# Designing a minibinder for a NUDIX domain-containing protein

The target is a NUDIX domain-containing protein from Candidatus Saccharibacteria bacterium.

Target sequence: MVERQQVRLAVYIIFRNQEGKILFIRRHNTGWKDGEYTLPAGHVDPGETAISACIHESFEEVCLKIKPEDLRLINTTQYQKPDASEPNYINLYFECLDYEGSPRIGEPEKCDDLIWVGTNEFHTIPIIDSVLLSLKAALNNIPYSSIGFKNK

Starting binder sequence: QQNIDAKLILDVFKDSFLRKVKDMKDKEIVKKIFEKMYKEVEEIIKKGDYNFDEIMEKLDEFLQ

Predicted starting complex, target first:
């Protein structure tokens, strides 16, 4: 009997400053893609919504307070990692239209840099390739992406 | 839809390439490498039997 696909859920949050630059953080000492940049992000824990995950991850990782009404889901990415022992993901990319505070590193044991990057400057830093693909899809109004599957 | 996906994959490939070669001084060599690699990636995408991670792995292999 073929079991149904199981996945983990994660949220990614796109913050813009007044110049339209996007907030990135660099992974550090996490065991995966360390030294590469990603968006503020986190798993959706059992029993919580994706919106709830966005709110607490934004505060925990980058010290920004956000409200549910300021989040807009703009891309969903179905992601299959190359290592078959790793779980598959549904990654939810939200844009955040407004926030309180100035971004700071909130979890310095797992993050060692925080920067604003213009959309024409993505090539200047090592952004995780799958995150960059999904981000570009989101910025081009493409609501669904898949990564790690064969295109047919 | 498929043309849009191809454009995004090629755009990510270009960003990653530019980052990895930004310290190379011979711009004519860099241009030739890019044109060759870009053409190879386009052919892989046109065949339709690929995934994104395989394409990005080819970039790493070629630039070694």
């Amino acid at each position: 009997m073929v079991e149904r696909q199981q996945v983990r859920l994660a949220v990614y949050i796109i913050f813009r400053n007044q110049e339209g630059k996007i907030l990135f953080i660099r992974r550090h000492n996490t065991g995966w893609k360390d030294g590469e940049y990603t968006l503020p992000a986190g798993h959706v824990d059992p029993g919580e919504t994706a919106i709830s995950a966005c709110i607490h991850e934004s505060f925990e990782e980058v010290c920004l307070k956000i409200k549910p009404e300021d989040l807009r889901l703009i891309n969903t990415t179905q992601y299959q990692k190359p290592d078959a022992s790793e779980p598959n993901y549904i990654n939810l990319y939200f844009e955040c239209l407004d926030y309180e505070g100035s971004p700071r590193i909130g979890e310095p044991e797992k993050c060692d840099d925080l920067i604003w990057v213009g959309t024409n400057e993505f090539h200047t830093i090592p952004i995780i390739d799958s995150v960059l693909l999904s981000l570009k899809a989101a910025l081009n109004n493409i609501p669904y992406s898949s990564i790690g599957f064969k295109n047919k | 839809q498929q043309n849009i996906d191809a454009k995004l994959i090629l755009d990510v490939f270009k960003d990653s390439f530019l980052r990895k070669v930004k310290d190379m001084k011979d711009k004519e060599i860099v241009k030739k490498i890019f044109e060759k690699m870009y053409k190879e990636v386009e052919e892989i995408i046109k065949k339709g039997d690929y995934n994104f991670d395989e394409i990005m792995e080819k970039l790493d292999e070629f630039l070694q």

Every structure here, and every verdict on whether a change helps or harms binding, comes from computation rather than measurement.

## Along the binder's first helix

What does changing R to Y at position 19 of the binder do to binding? It greatly strengthens predicted binding. On helix 1, R19 lies against the target's I125 and P126, while Y19 covers these and extends to H123 and T124. A broad aromatic ring probably suits this partly nonpolar surface better than a flexible, charged chain. The gain comes even though the binder's D11 loses its salt bridge to the target's K136. This variant becomes the running best.

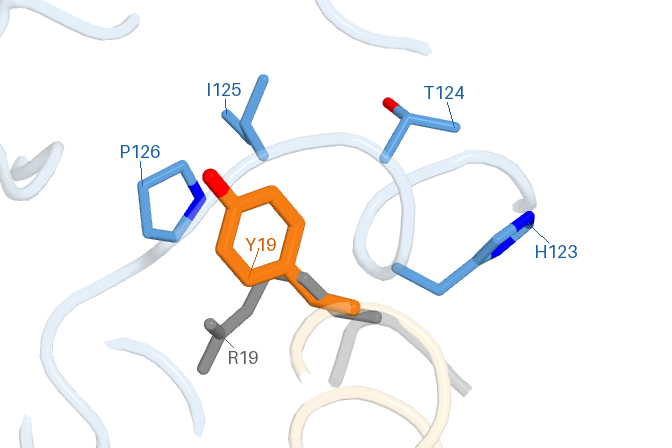
R to Y at position 19 beside the target's H123, T124, I125 and P126, with the old side chain gray, the new one orange and target residues blue. Dashes in these pictures mark polar contacts in a single prediction; the discussion ignores those that don't recur across predictions.

Is a variant with Y to R at position 19 and I to K at position 29 a weaker or stronger partner for the target? Much weaker, the prediction says. R19 reaches the target's H123, I125 and P126 but lets go of T124. Position 29, on helix 2, stays off the target with either residue. Since R already fared worse than Y, the reversal is probably enough to explain the drop. Neither change is kept.

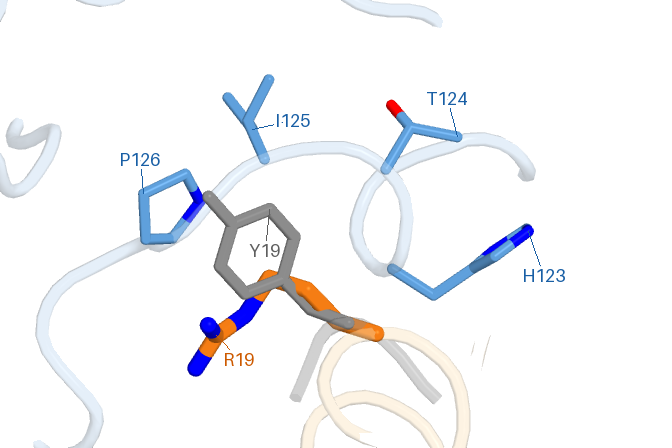
Y to R at position 19, with the target's H123 to P126.

Should a variant with L to Q at position 8 bind worse than the running best? Yes, it is expected to. L8, on helix 1, nestles against the target's K136, A137 and I142, and Q8 loses A137. A polar amide is likely a poor match for a patch made of A, I and the hydrocarbon stem of K. L8 stays.

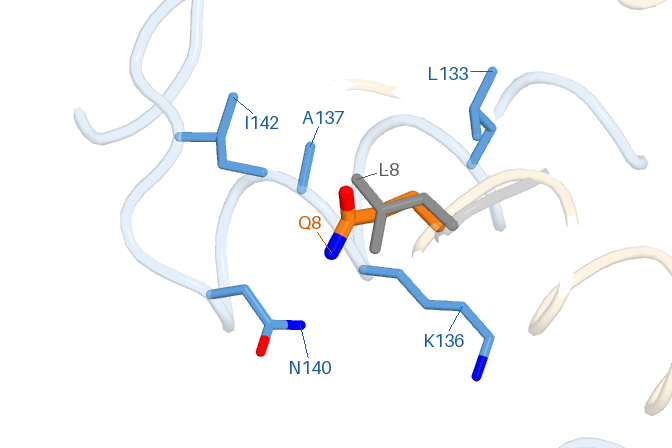
L to Q at position 8, with the target's L133, K136, A137, N140 and I142.

What happens with D to Y at position 11, Y to V at 19, G to T at 48 and D to L at 49? Predicted binding falls sharply, and the variant cannot be placed reliably on the target. In the running best, D11 rests on the target's K136 and Y19 spans H123 to P126. The binder's loop residues G48 and D49 only graze the target near N151. V seems too short to replace the ring, but the four changes cannot be separated, and all are dropped.

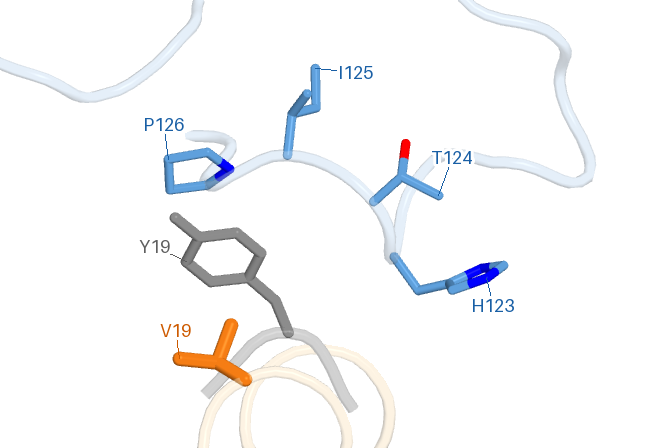
Y to V at position 19 near the target's H123 to P126, with the variant laid onto the earlier design's pose.

Do Y to M at position 19 and G to F at position 48 make a weaker or stronger partner? Weaker, by prediction. M19 keeps the target's H123, I125 and P126 but, like R, misses T124. F48 merely brushes the target's N151, as G did. This suggests that position 19 benefits from the ring's shape as well as its nonpolar character, though F48 may share the blame. The running best stands.

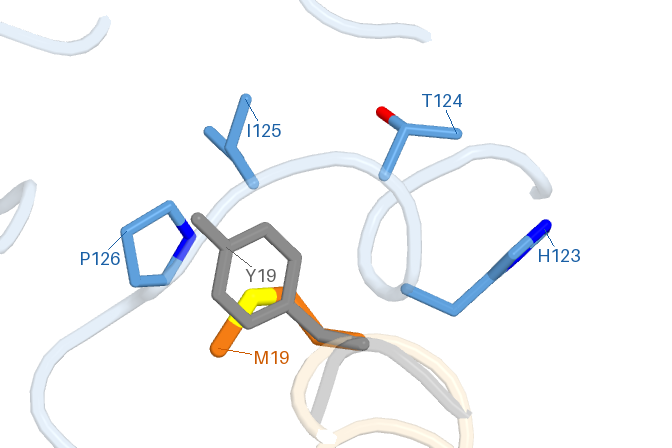
Y to M at position 19, with the target's H123 to P126.

Would V to K at position 12 with D to H at position 15 bind worse than the running best? Yes, far worse in the model, which finds no convincing arrangement for the complex. Both positions are on helix 1. V12 sits against the target's L132, L133 and K136, while D15 meets F122 and H123 and forms a salt bridge with K136. The changes would put a positive charge on a nonpolar patch and remove the acid paired with K136. Either could be costly, and both are discarded.

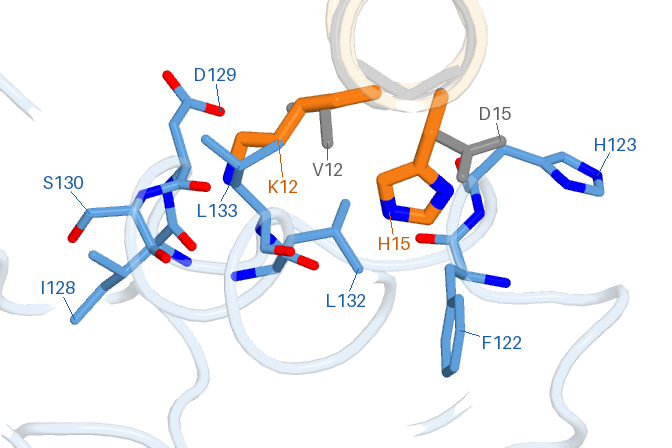
V to K at position 12 and D to H at 15, laid onto the earlier design's pose, near the target's F122, H123, D129, L132 and L133.

## Helix 3, the loop before it and the neighbouring face of helix 1

What do D to N at position 53 and M to Q at position 56 do to binding? They weaken it in the prediction. On helix 3, N53 keeps the contact D53 has with the target's P82, but Q56 hardly reaches D129, on which M56 rests. Other contacts shift too: the binder's I9, V12 and D49 pick up the target's L133, D129 and K150 respectively, while L8 loses I142. Poorer packing at position 56 is a plausible cause, though it is not isolated. Neither change is carried forward.

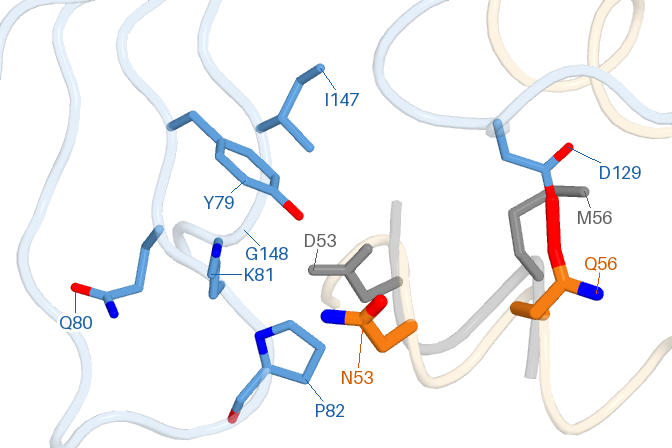
D to N at position 53 and M to Q at 56, with target residues including Y79, P82, D129 and I147.

Is the variant with V to I at position 12 a weaker or stronger partner? Much weaker, it appears from the modelling. I12 still meets the target's L132 and L133 but loses K136, and the return of the binder's D11 salt bridge to K136 does not compensate. I is just one carbon larger than V, so the likely lesson is that this site has very little spare room. V12 stays.

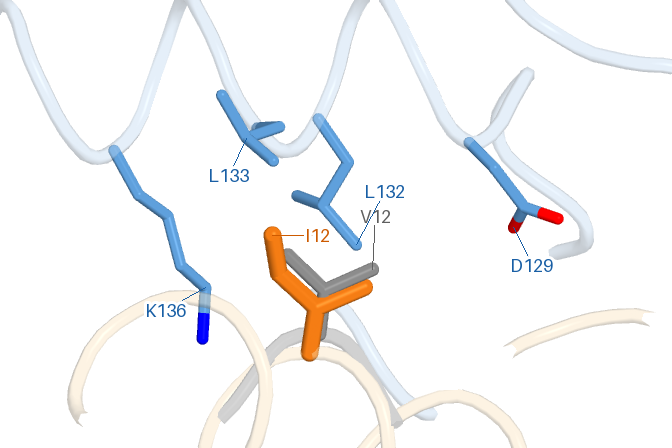
V to I at position 12, with the target's D129, L132, L133 and K136.

Should Y to R at position 50 leave the binder worse off than the running best? Yes, weaker binding is predicted. In the binder's loop, Y50 makes a backbone-to-backbone hydrogen bond with the target's N151. With R50 that bond disappears, as does the contact between the binder's N51 and the target's G148. R has the same backbone atoms, so the Y side chain may act indirectly by holding the loop in shape. Y50 is retained.

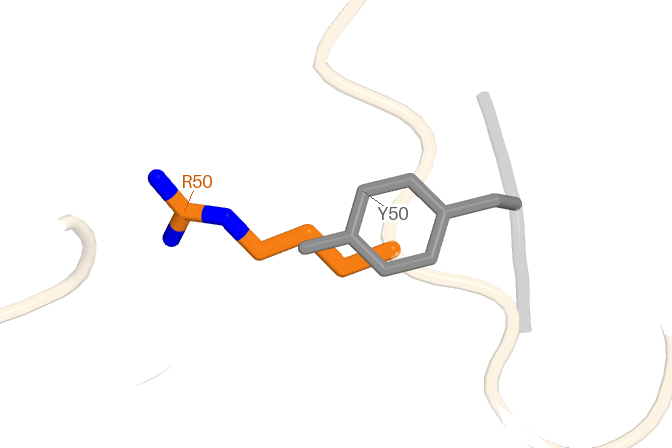
Y to R at position 50, with no target residue close enough to be drawn.

What is the effect of L to Y at position 8, Y to V at 19, E to Q at 54 and M to Y at 56? Computed binding drops steeply, and no dependable complex emerges. The variant replaces L8, which lies on the target's K136, A137 and I142, and M56, which lies on D129, with bulky rings. It also removes the ring covering H123 to P126 and neutralizes E54, which skims the target's K150. Crowding and lost coverage could both contribute, and the whole set is dropped.

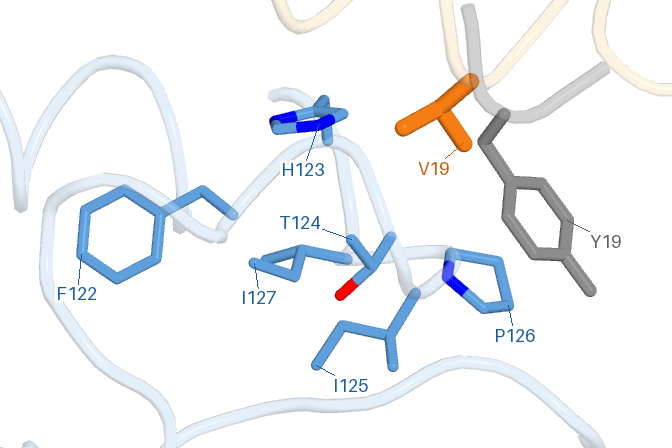
Y to V at position 19, with the target's F122 to I127.

Does G to H at position 48 give a weaker or stronger partner? Apparently neither, as predicted binding holds steady. G48 lightly touches the target's N151, whereas H48 leans on K152. A contact with a flexible K side chain near the end of the target chain may simply be worth little. The running best keeps G48.

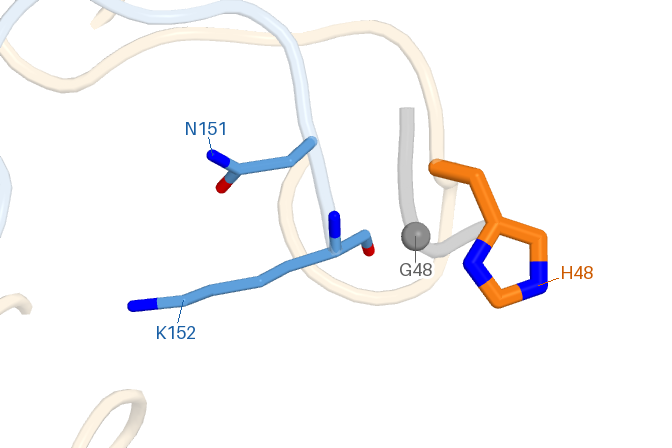
G to H at position 48, with the target's N151 and K152.

Should the variant with N to M at position 51 bind worse than the running best? No, it is expected to bind about as well. In the loop, N51 meets the target's G148, and the longer M51 spreads onto F149 and K150 as well. Here, too, wider contact brings no clear benefit, and the change is not adopted.

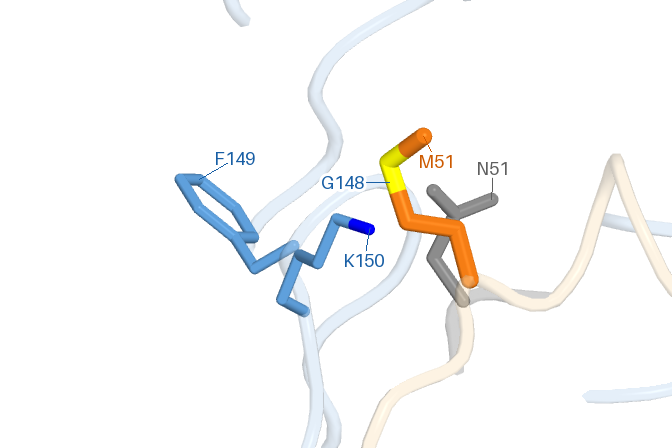
N to M at position 51, with the target's G148, F149 and K150.

What do I to E at position 4, D to Q at 11, F to L at 52 and E to Q at 54 do together? They weaken predicted binding severely, leaving the binder's placement uncertain. In the running best, I4 touches the target's I142, and F52 on helix 3 sits against D129, L133 and I147. D11 and E54 lie near the target's K136 and K150. Charging one nonpolar residue, shrinking another and neutralizing two acids could each hurt, so no single cause can be named. None is kept.

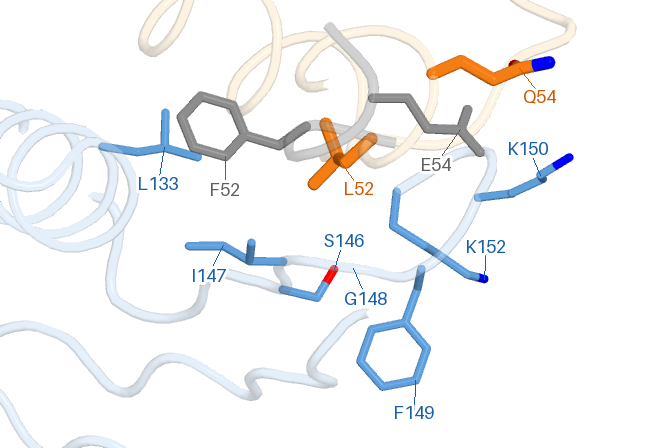
F to L at position 52 and E to Q at 54, laid onto the earlier design's pose, near target residues including L133, I147 and K150.

## Around the target's D129, K150 and P126

Is a variant with D to E at position 5 and S to K at position 16 a weaker or stronger partner? Stronger, according to the prediction. On helix 1, S16 scarcely reaches the target's D129, but K16 forms a salt bridge with it and a hydrogen bond to the backbone of I127. D5 has no lasting target contact, and E5 just grazes the target's S146 and N151. The long, positive K looks like the main contributor, although it is not tested alone. Both changes enter the running best.

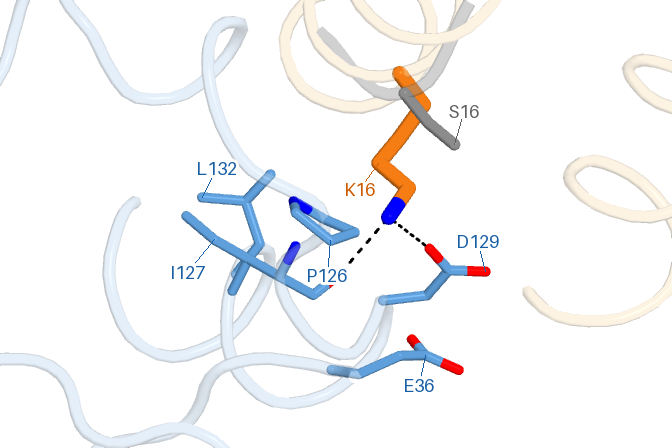
S to K at position 16, with the target's E36, P126, I127, D129 and L132.

Would K to M at position 47 bind worse than this running best? No, the predicted binding is about the same. Position 47, on helix 2, stays clear of the target either way. Nearby, the binder's N51 gains a hydrogen bond to the target's G148 backbone and a contact with K150, while D49 loses its salt bridge to K150. These shifts may cancel, and the running best is unchanged.

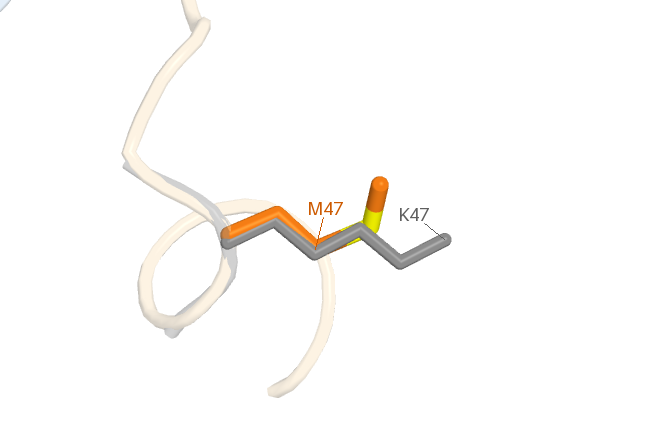
K to M at position 47, with no target residue near enough to be drawn.

What do Q to N at position 1, K to M at 47, N to T at 51 and L to Y at 59 do to binding? They strengthen it in the model. Only position 51 engages the target, with T51 adding K150 to the G148 contact. The binder's D53 also gains a hydrogen bond to the target's Y79. Yet M51 reached K150 without benefit, and M47 alone was neutral, so the contacts do not fully explain the gain. A better-seated loop and helix 3 is one possibility. All four changes are carried forward.

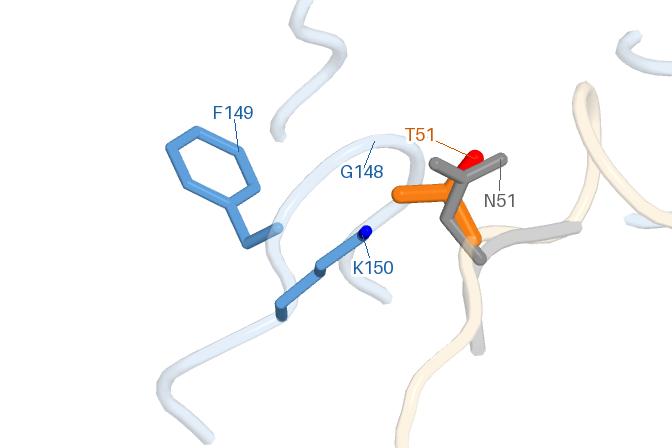
N to T at position 51, with the target's G148, F149 and K150.

Do I to Q at position 9 and M to Q at position 56 make a weaker or stronger partner? Far weaker, by computation. Q9, on helix 1, actually has more contact with the target's L133 than I9 does, but it brings a polar group to a nonpolar residue. Q56 loses the target's D129. The binder's loop also slips, with D49 losing its salt bridge to K150 and T51 leaving G148 and K150. Both variants containing Q56 fare worse, which casts suspicion on it without isolating it. I9 and M56 stay.

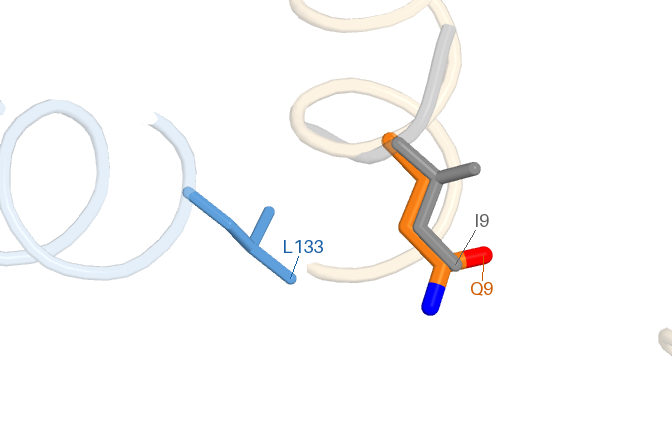
I to Q at position 9, with the target's L133.

Should I to F at position 4, Y to R at 19, D to M at 49 and M to L at 56 bind worse than the running best? Yes, the prediction is far worse. F4 adds the target's N140 to its I142 contact, and L56 still meets D129. However, R19 again misses T124, and M49 cannot keep the salt bridge to K150. The binder's I9 and K16 settle against the target's L133 and D129, but the hydrogen bonds from K16 to I127 and from D53 to Y79 vanish. Given the earlier results with R19, losing the ring probably matters. These changes are dropped.

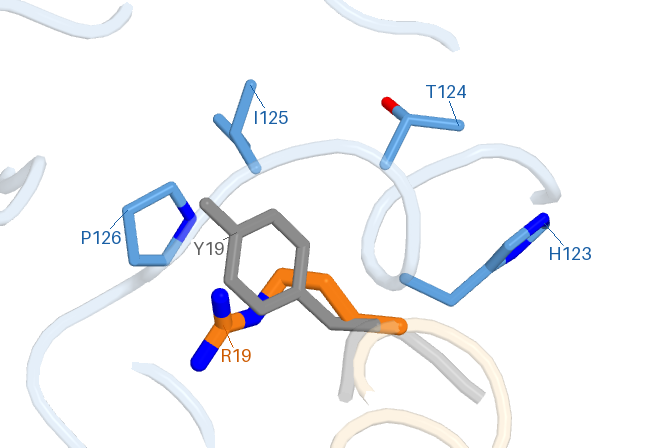
Y to R at position 19, with the target's H123 to P126.

## What this target wants from a binder

The best design overall carries N1, E5, K16, Y19, M47, T51 and Y59. It is predicted to bind far better than the starting design, with a confidently modelled interface.

Final binder sequence: NQNIEAKLILDVFKDKFLYKVKDMKDKEIVKKIFEKMYKEVEEIIKMGDYTFDEIMEKYDEFLQ

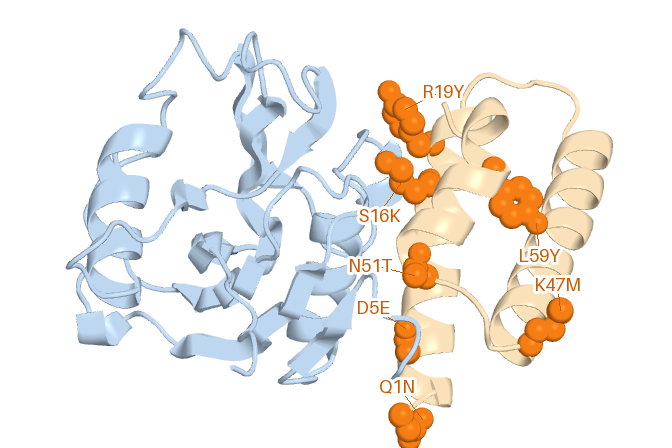
The whole final complex, with the target pale blue, the binder pale orange and side chains that differ from the start as orange spheres.

On helix 1, the predictions favor Y at position 19, spread across the target's H123 to P126, and close-fitting nonpolar residues beside the target's L132 to I142. These are L at position 8 and specifically the small V at 12. Single changes support all three choices.

Charged residues appear to work best facing an opposite charge. In the final model, the binder's K16 pairs with the target's D129, D15 with K136, E5 with K152, and D49 and E54 with K150. Evidence for these comes only from combined changes, as it does for keeping the binder's I4, I9, F52 and M56 nonpolar and D53 near the target's Y79 and P82. In the loop, the predictions favor keeping Y50, while positions 48 and 51 tolerate some variation.

The predictions weigh against losing the ring at 19, enlarging position 12, and putting polar side chains into the nonpolar contacts. They also show little reward for extra contact alone along the target's G148 to K152.